Mutating an antibody Fv against human Enhancer of rudimentary homolog

An arginine on a helix of the target, human Enhancer of rudimentary homolog, lay at the centre of the site, where the starting antibody met it with a glutamate, a tyrosine and several hydrophobic side chains. All structures and binding changes described here came from computational prediction, and none was measured in the lab.

Target sequence: SHTILLVQPTKRPEGRTYADYESVNECMEGVCKMYEEHLKRMNPNSPSITYDISQLFDFIDDLADLSCLVYRADTQTYQPYNKDWIKEKIYVLLRRQAQQAGK

Starting Fv: VH: EVQLVESGGGLVQPGRSLRLSCTASGFDLSGHIMSWVRQAPGKGLEWVAEIFSRGKVSHTEYAESVKGRFTISRDDSKSIVYLQMNSLRTEDTALYYCTRLGNYDDDISGETYFYMAVWGKGTTVTVSS VL: DIQMTQSPSSVSASVGDRVTITCRASQSIRSHLNWYQQKPGKAPKLLIYAASRLQSGVPSRFSGSGSGTDFTLTISSLQPEDFASYFCQQSLRMPYTFGGGTKVEME

In silico complex, binder last:
């Protein structure tokens, strides 16, 4: 489902951005990539980055706002979801990806 | 011949430590979520901890009753999952099982379902004065 | 934490009986509900995942149903090897939690 990610990094509304994705999973990967780019900026001399999911969730909690709109084909409308839903979907995605490596 | 074999259990006094090992065979440990579940004598099942990693991302999670005292870890090259149990209490007395999670991806709903697909035989931990 | 309440705690039954076990979650878990069988002295064995899907190798006399908060495991015609304890488990949210178990025993 088409998914629109809405990001407000700080309380300043001028910093609002959005991105769109072809699926919820691609959107969740996009959130992970946003954090990974943050880590690269904070650690420019590091050849690689690693992190625990809790660090990603702390980063999300520190954003002033994070939400997404998910298209519902059955109603032809977009359903909004908040940070907690996003964190849950990321957790499931990353656990699923960990299982895919063993297949 | 997927198998999980736990070891390292025993009789210990409260406040002491033990390290449990779970030796995995018949599969590549690195691509799986692994967990520990315990069962006190004559009681039901209690999830204890889980561990997974993939590339740059890792995670460990703990039941509240063991958080701060227990540490789950793994050595993928040796195919072993560990449970380090510090500051043991009498209520930690249980048969400890190592489990491997499986998953089912429902393409229609987009949901992913997890379950404990493979269980070891268990190793007994008795914490007593 | 999501609490899982399982009933009955025990049932006496005969071979051939229909046995029904229920499991209630303290909040909706949608269909994230698993059933395990445990025979004395053995590790648990997965029977059903995603509320109603049979694990490979599990006989078709076992079935699961329900969604939301109320779930049922049914054994349509009890066999001698089915005398065991049965546990439900939610897998929606950490910490994963189990029901208290149901012991199915020979009358």
């Amino acid at each position: 489902s088409h998914t629109i990610l809405l990001v407000q990094p700080t309380k300043r509304p001028e910093g609002r951005t959005y991105a769109d994705y072809e699926s919820v999973n691609e959107c969740m990967e996009g959130v992970c990539k946003m954090y990974e780019e943050h880590l690269k900026r904070m650690n420019p001399n590091s050849p690689s980055i690693t992190y625990d999911i809790s660090q990603l969730f702390d980063f999300i909690d520190d954003l002033a706002d994070l939400s997404c709109l998910v298209y519902r084909a059955d109603t032809q409308t977009y359903q909004p979801y908040n940070k907690d839903w996003i964190k849950e979907k990321i957790y499931v995605l990353l656990r699923r990806q960990a299982q895919q490596a063993g297949k | 011949e997927v198998q999980l074999v736990e070891s390292g259990g025993g009789l210990v006094q409260p406040g002491r430590s033990l390290r449990l090992s779970c030796t995995a065979s018949g599969f590549d440990l690195s691509g799986h979520i692994m967990s520990w579940v315990r069962q006190a004598p004559g009681k039901g099942l209690e999830w204890v901890a889980e561990i997974f990693s993939r590339g740059k991302v890792s995670h460990t999670e703990y039941a509240e009753s063991v958080k701060g005292r227990f540490t789950i870890s793994r050595d993928d090259s040796k195919s072993i999952v560990y449970l380090q149990m510090n500051s043991l209490r009498t209520e930690d007395t249980a048969l400890y099982y190592c489990t491997r999670l499986g998953n089912y991806d429902d393409d229609i709903s987009g949901e992913t379902y997890f379950y404990m697909a493979v269980w070891g035989k268990g190793t007994t931990v008795t914490v007593s004065s | 934490d999501i609490q899982m309440t399982q009933s009955p705690s025990s049932v006496s039954a005969s071979v051939g009986d229909r046995v029904t076990i229920t499991c209630r979650a303290s909040q909706s878990i949608r269909s994230h509900l698993n059933w395990y069988q445990q025979k004395p002295g053995k590790a648990p064995k997965l029977l059903i995942y995603a509320a109603s899907r049979l694990q490979s190798g599990v006989p078709s006399r076992f079935s699961g149903s329900g969604s939301g908060t109320d779930f049922t495991l049914t054994i349509s015609s009890l066999q001698p090897e089915d005398f065991a304890s049965y546990f439900c488990q939610q897998s929606l949210r950490m910490p994963y939690t189990f029901g208290g178990g149901t012991k199915v025993e020979m009358e």

Binder residues are marked HC (heavy chain) or LC (light chain), and unmarked residues, such as that arginine, Arg95, belong to the target. Numbering is sequential along each chain. Each mutant was made from and compared with the template, the best design up to that point.

HC L101Y, in CDR-H3, was predicted to be neutral. Leucine and tyrosine both hydrogen bonded to Gln99 through the backbone, which probably explains why the side chain mattered little. The starting Fv remained the template.

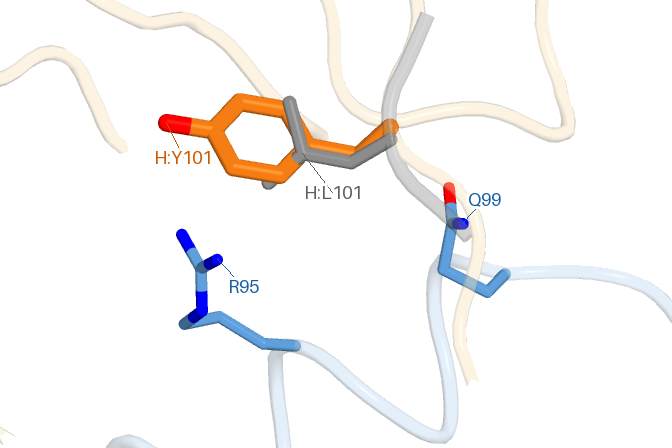
HC L101Y beside Arg95 and Gln99, with the old side chain gray, the new one orange and target residues blue. These views use one predicted model apiece and draw its polar contacts as dashes; the text goes by what most predictions agree on, which may be fewer bonds.

HC I33W, in CDR-H1, scored about level with the template. Isoleucine had touched Arg95 and Gln99, whereas tryptophan spread over Ile53, Tyr91, Leu94 and Arg95. HC Phe52 lost its contacts with Ile53, Leu94 and Arg95, so one ring seemed simply to take over from another.

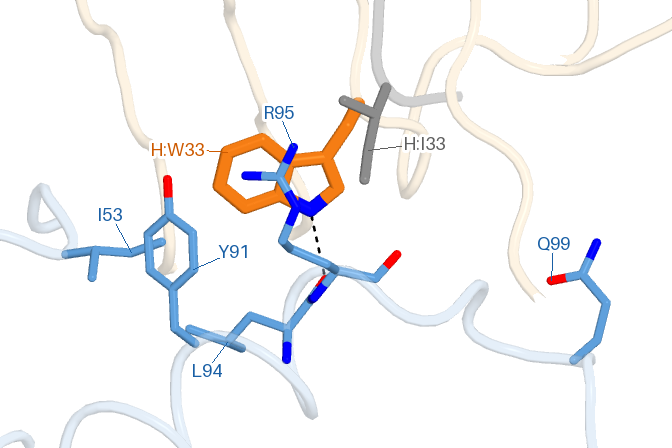
HC I33W with Ile53, Tyr91, Leu94, Arg95 and Gln99.

With HC R54M in CDR-H2 and HC N103Q in CDR-H3, predicted affinity fell sharply. Methionine stayed against Gln97 and Ala98 but lacked the arginine's hydrogen bond to the Gln97 backbone. Glutamine kept the bond to Gln99 and reached Arg96, which lost its salt bridge to HC Asp105. Either polar loss could have contributed.

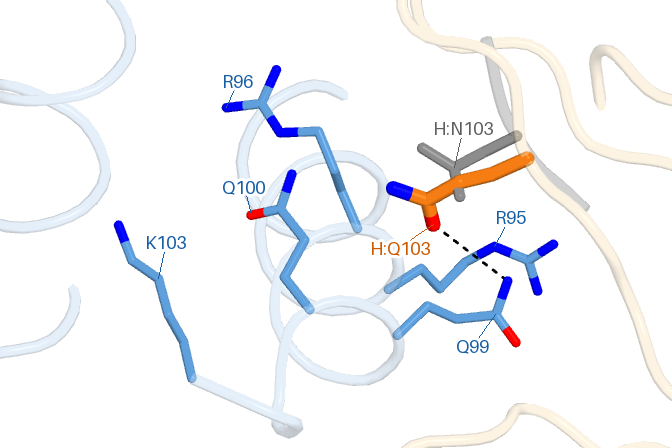
HC N103Q near Arg95, Arg96, Gln99 and Gln100.

The mutant carrying HC I33H and, in CDR-H2, HC V57Y was predicted to bind far worse. Histidine added a hydrogen bond to the Arg95 backbone, and tyrosine added bonds to Gln97 and the Leu94 backbone. However, HC Glu50 lost its bond to Tyr91, and HC Phe52 came away from Leu94 and Ala98. The bulkier residues may have displaced contacts worth more than their own.

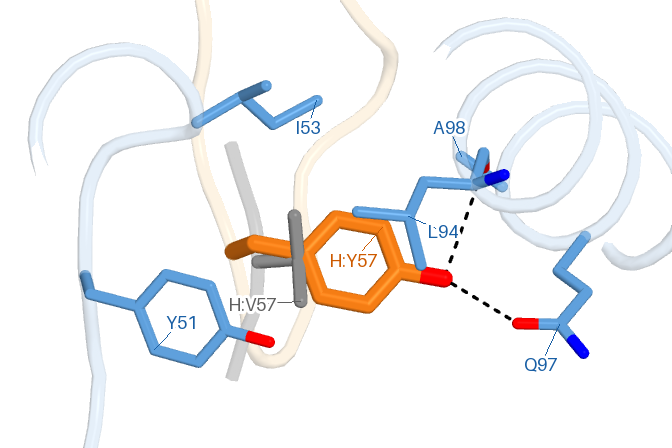
HC V57Y among Tyr51, Ile53, Leu94 and Gln97.

HC K56I in CDR-H2, HC N103L and LC Y96W in CDR-L3 together scored slightly below the template. Isoleucine gave up the lysine's salt bridge to Glu36 but added packing against Ile49 and Thr50. Leucine rested against Arg96 and Gln99 without the asparagine's hydrogen bond, and tryptophan replaced a hydrogen bond to Arg95 with packing. Each mutation thus traded a polar interaction for a less polar one.

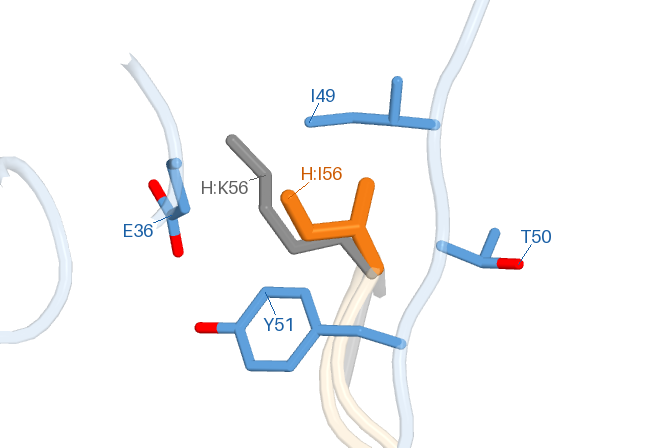
HC K56I with Glu36, Ile49, Thr50 and Tyr51.

The CDR-H2 pair HC F52Q and HC H59N was predicted to be strongly deleterious. Phenylalanine had covered Ile53, Leu94, Arg95 and Ala98, while histidine had bonded to Asp52 and touched Ile53 and Tyr91. The mutant could not be placed reliably on the target, so its contacts were unknown. Two polar amides were plausibly poor substitutes for rings on this largely hydrophobic patch.

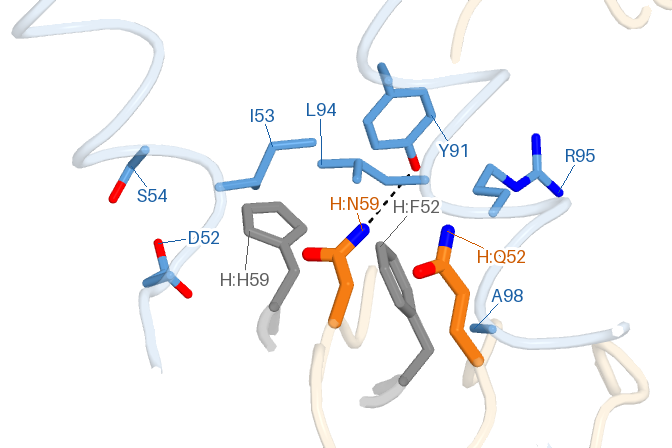
HC F52Q and HC H59N with Asp52, Ile53, Tyr91, Leu94 and Arg95.

HC K56I and LC Y96W, this time with HC Asn103 retained, raised predicted affinity slightly, and this mutant became the template. Isoleucine again lay against Glu36 and the strand from Ile49 to Tyr51, and tryptophan touched both Tyr91 and Arg95. Their shares could not be separated, but comparison with the earlier triple mutant showed a cost for HC N103L, perhaps from losing the hydrogen bond to Gln99.

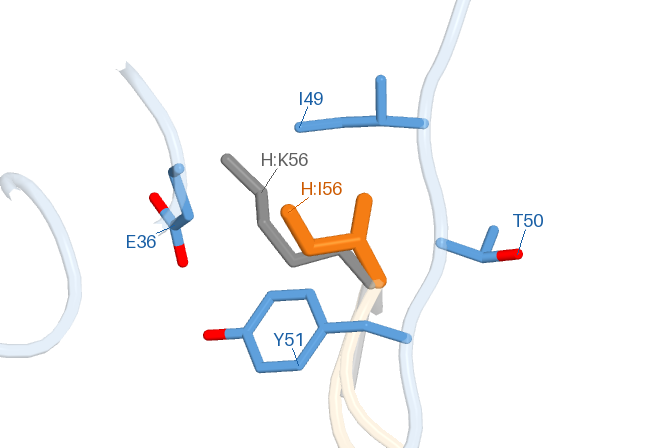
HC K56I beside Glu36 and residues Ile49 to Tyr51.

Predicted affinity fell when CDR-H2 received HC I56D, HC S58K and HC H59G. The backbone bonds to Tyr51 and Ile53 survived, but aspartate lost the isoleucine's packing and placed a negative charge near Glu36. Glycine lost the histidine's bond to Asp52 and hardly reached the target. Repulsion and reduced packing were both likely costs.

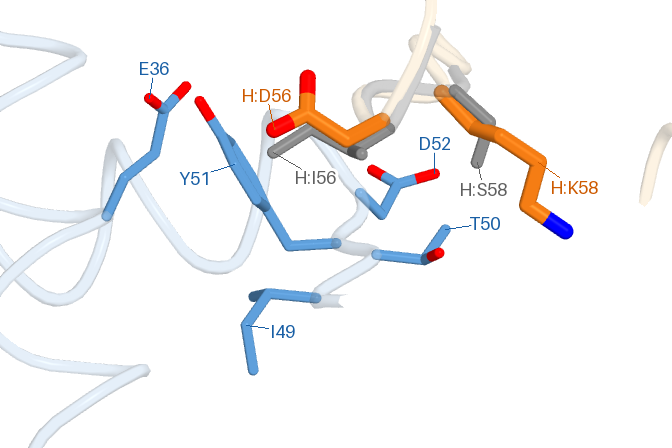
HC I56D and HC S58K with Glu36 and residues Ile49 to Asp52.

A mutant spanning all three heavy-chain CDRs, HC G31F, HC F52V and HC F114Q, was predicted to bind worse. The new phenylalanine lay against Ala101 and Gly102, which glycine had only grazed. Valine kept just Leu94 from the broad HC Phe52 patch, and glutamine exchanged packing on Arg95 and Arg96 for hydrogen bonds to Arg95 and Gln99. A peripheral ring apparently could not make up for two central ones.

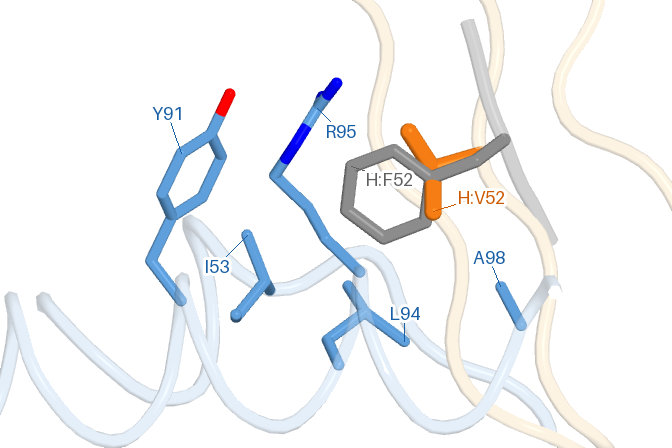
HC F52V with Ile53, Tyr91, Leu94, Arg95 and Ala98.

LC L92N, in CDR-L3, left predicted affinity about unchanged and was not kept. Leucine had made no consistent contact and asparagine only brushed Glu88, as might be expected at the rim of an interface.

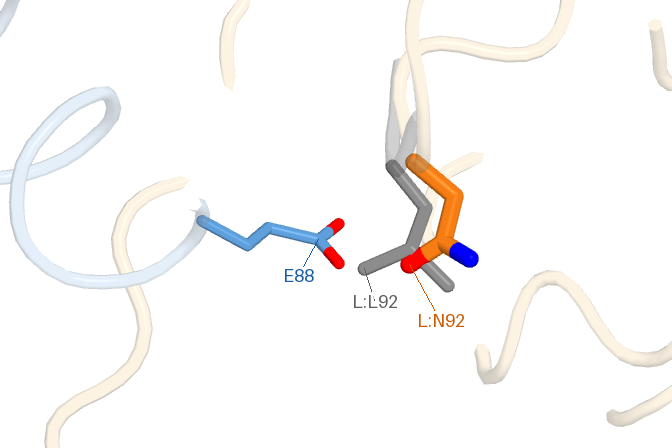
LC L92N near Glu88.

HC F114K, in CDR-H3, was predicted to be deleterious. The phenylalanine had lain against Arg95 and Arg96, whereas lysine brought a positive charge close to Arg95. Hydrogen bonds from HC Glu50 to Tyr91 and from the HC Ile33 backbone to Gln99 also disappeared. This single mutation suggested that the arginines are better matched by a flat, uncharged ring than by another cation.

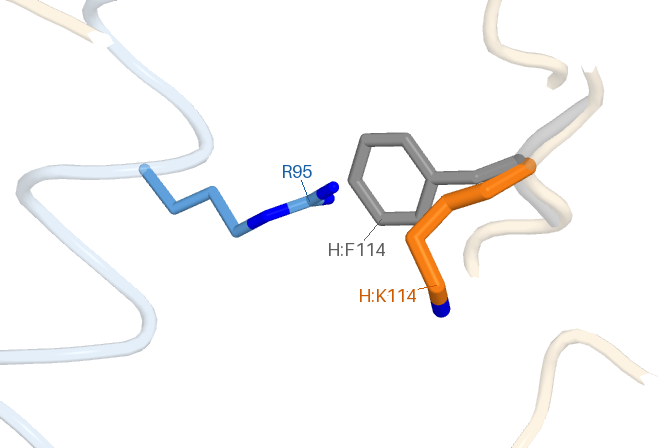
HC F114K beside Arg95, with the old binder laid onto the new pose.

HC F52V combined with LC L92K scored below the template. Valine reached Leu94 and Arg95 but not Ile53, Tyr91 or Ala98. The lysine, like the leucine before it, had no stable contact, so the missing ring was the likelier cause, although it was not tested alone.

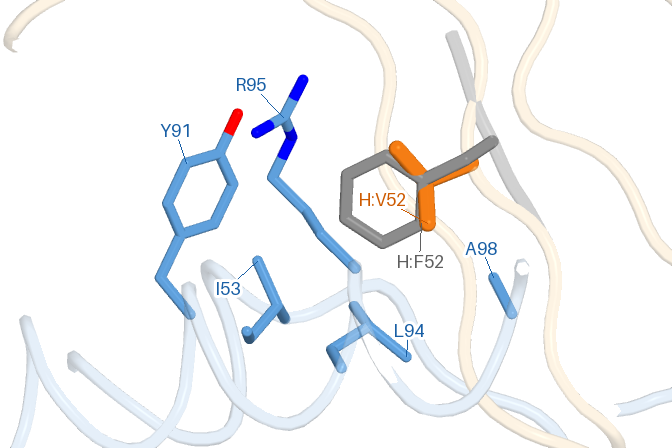
HC F52V facing Ile53, Tyr91, Leu94, Arg95 and Ala98.

The single mutant HC H59Y was predicted to bind better and became the template. Histidine had bonded to Asp52 and touched Ile53 and Tyr91; tyrosine instead bonded to Glu36 and nestled against Tyr51, Ile53 and Leu94. CDR-H2 also shifted along the target strand, so that the backbone of HC Ile56 paired with Ile49 in place of Tyr51. The longer ring with its polar tip may have favored this new register.

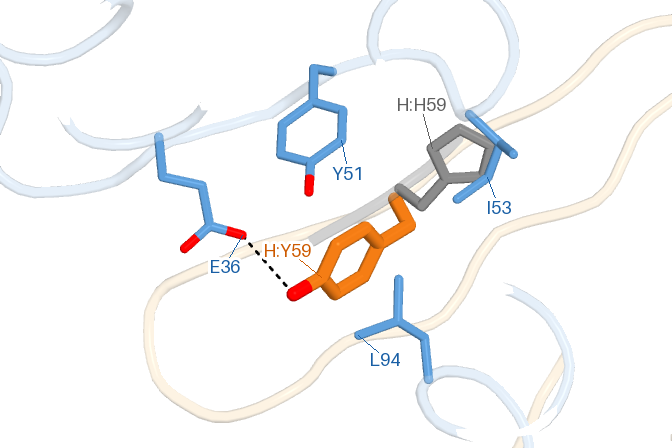
HC H59Y with Glu36, Tyr51, Ile53 and Leu94, the old binder superposed on the new pose.

HC S30W in CDR-H1 with HC N103D was predicted to be neutral, and the template stood. Tryptophan reached Ala101 and Gly102, where serine had only skimmed Ala98. Aspartate kept the bond to Gln99 and added a salt bridge to Arg96. Losses elsewhere, including the HC Leu101 backbone bond to Gln99, may have offset these gains.

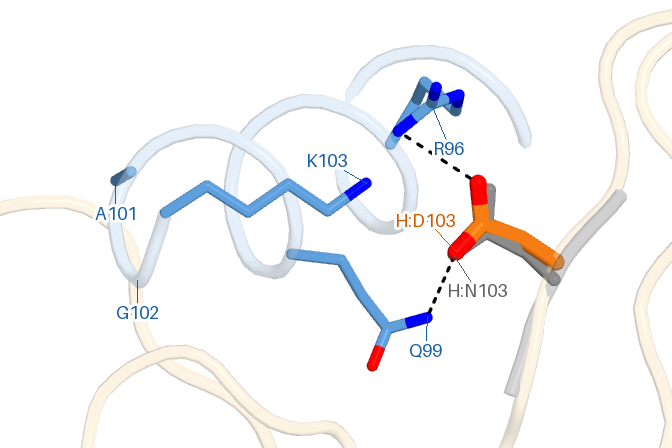
HC N103D near Arg96, Gln99 and Lys103.

Predicted affinity rose with HC I33V, HC I56K and HC S58I, and all three were carried forward. Valine kept the contacts with Arg95 and Gln99, the restored lysine kept the backbone bond to Ile49 but left Ser48, and isoleucine touched Thr50 as serine had. Elsewhere HC Arg54 gained a salt bridge to Glu29, while LC Arg93 lost one to Glu88. These contacts did not clearly explain the gain, though a beta-branched isoleucine may suit strand pairing.

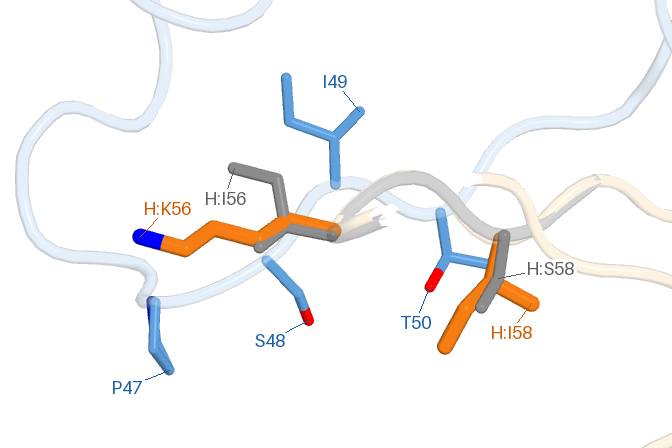
HC S58I and HC I56K with Pro47, Ser48, Ile49 and Thr50.

HC K56L scored about the same as the template and was not adopted. Leucine added packing against Ser48 and preserved the backbone bond to Ile49, suggesting that in this register the main chain mattered more than the side chain.

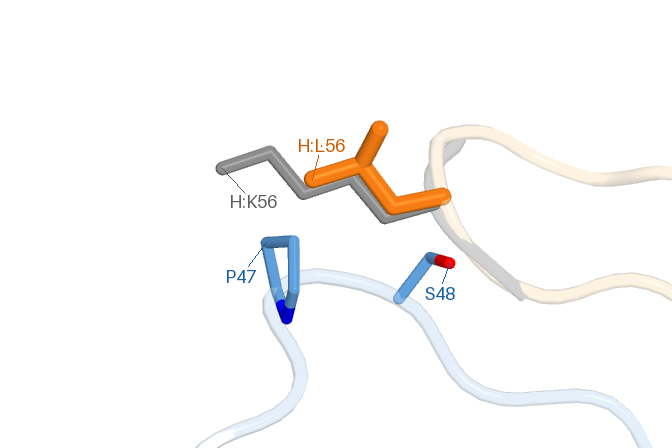
HC K56L beside Pro47 and Ser48.

The best design carried HC I33V, HC S58I, HC H59Y and LC Y96W, with HC Lys56 back as it began. It was predicted to bind far better than the starting Fv, and its interface was modelled with confidence.

Final Fv: VH: EVQLVESGGGLVQPGRSLRLSCTASGFDLSGHVMSWVRQAPGKGLEWVAEIFSRGKVIYTEYAESVKGRFTISRDDSKSIVYLQMNSLRTEDTALYYCTRLGNYDDDISGETYFYMAVWGKGTTVTVSS VL: DIQMTQSPSSVSASVGDRVTITCRASQSIRSHLNWYQQKPGKAPKLLIYAASRLQSGVPSRFSGSGSGTDFTLTISSLQPEDFASYFCQQSLRMPWTFGGGTKVEME

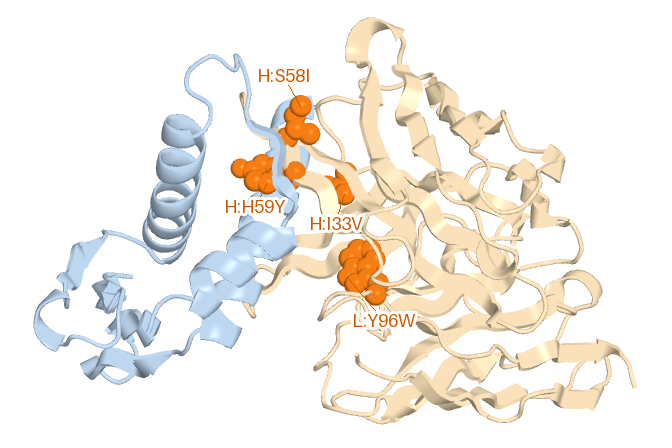
The whole final complex, with the target pale blue, the binder pale orange and side chains that differ from the start as orange spheres.

Overall, the predictions favored a binder that held both the target's helix and its strand. On the helix, Arg95 was met by an acid at HC 50 and by aromatic rings at HC 52, HC 114 and LC 96, with a small hydrophobic residue sufficient at HC 33. An acid at HC 105 paired with Arg96, and a short hydrogen-bonding side chain at HC 103 suited Gln99. Along the strand, HC 56, HC 58 and HC 60 paired backbone to backbone with Ile49, Tyr51 and Ile53, while HC Arg54 reached Glu29 and Gln97 nearby. Tyrosine at HC 59 gave the only gain traced to a single mutation.

The predictions disfavored mutants that replaced the rings at HC 52, HC 59 or HC 114 with small or polar nonaromatic residues, or that set like charges beside Arg95 or Glu36. Added bulk brought no predicted benefit where it displaced existing contacts.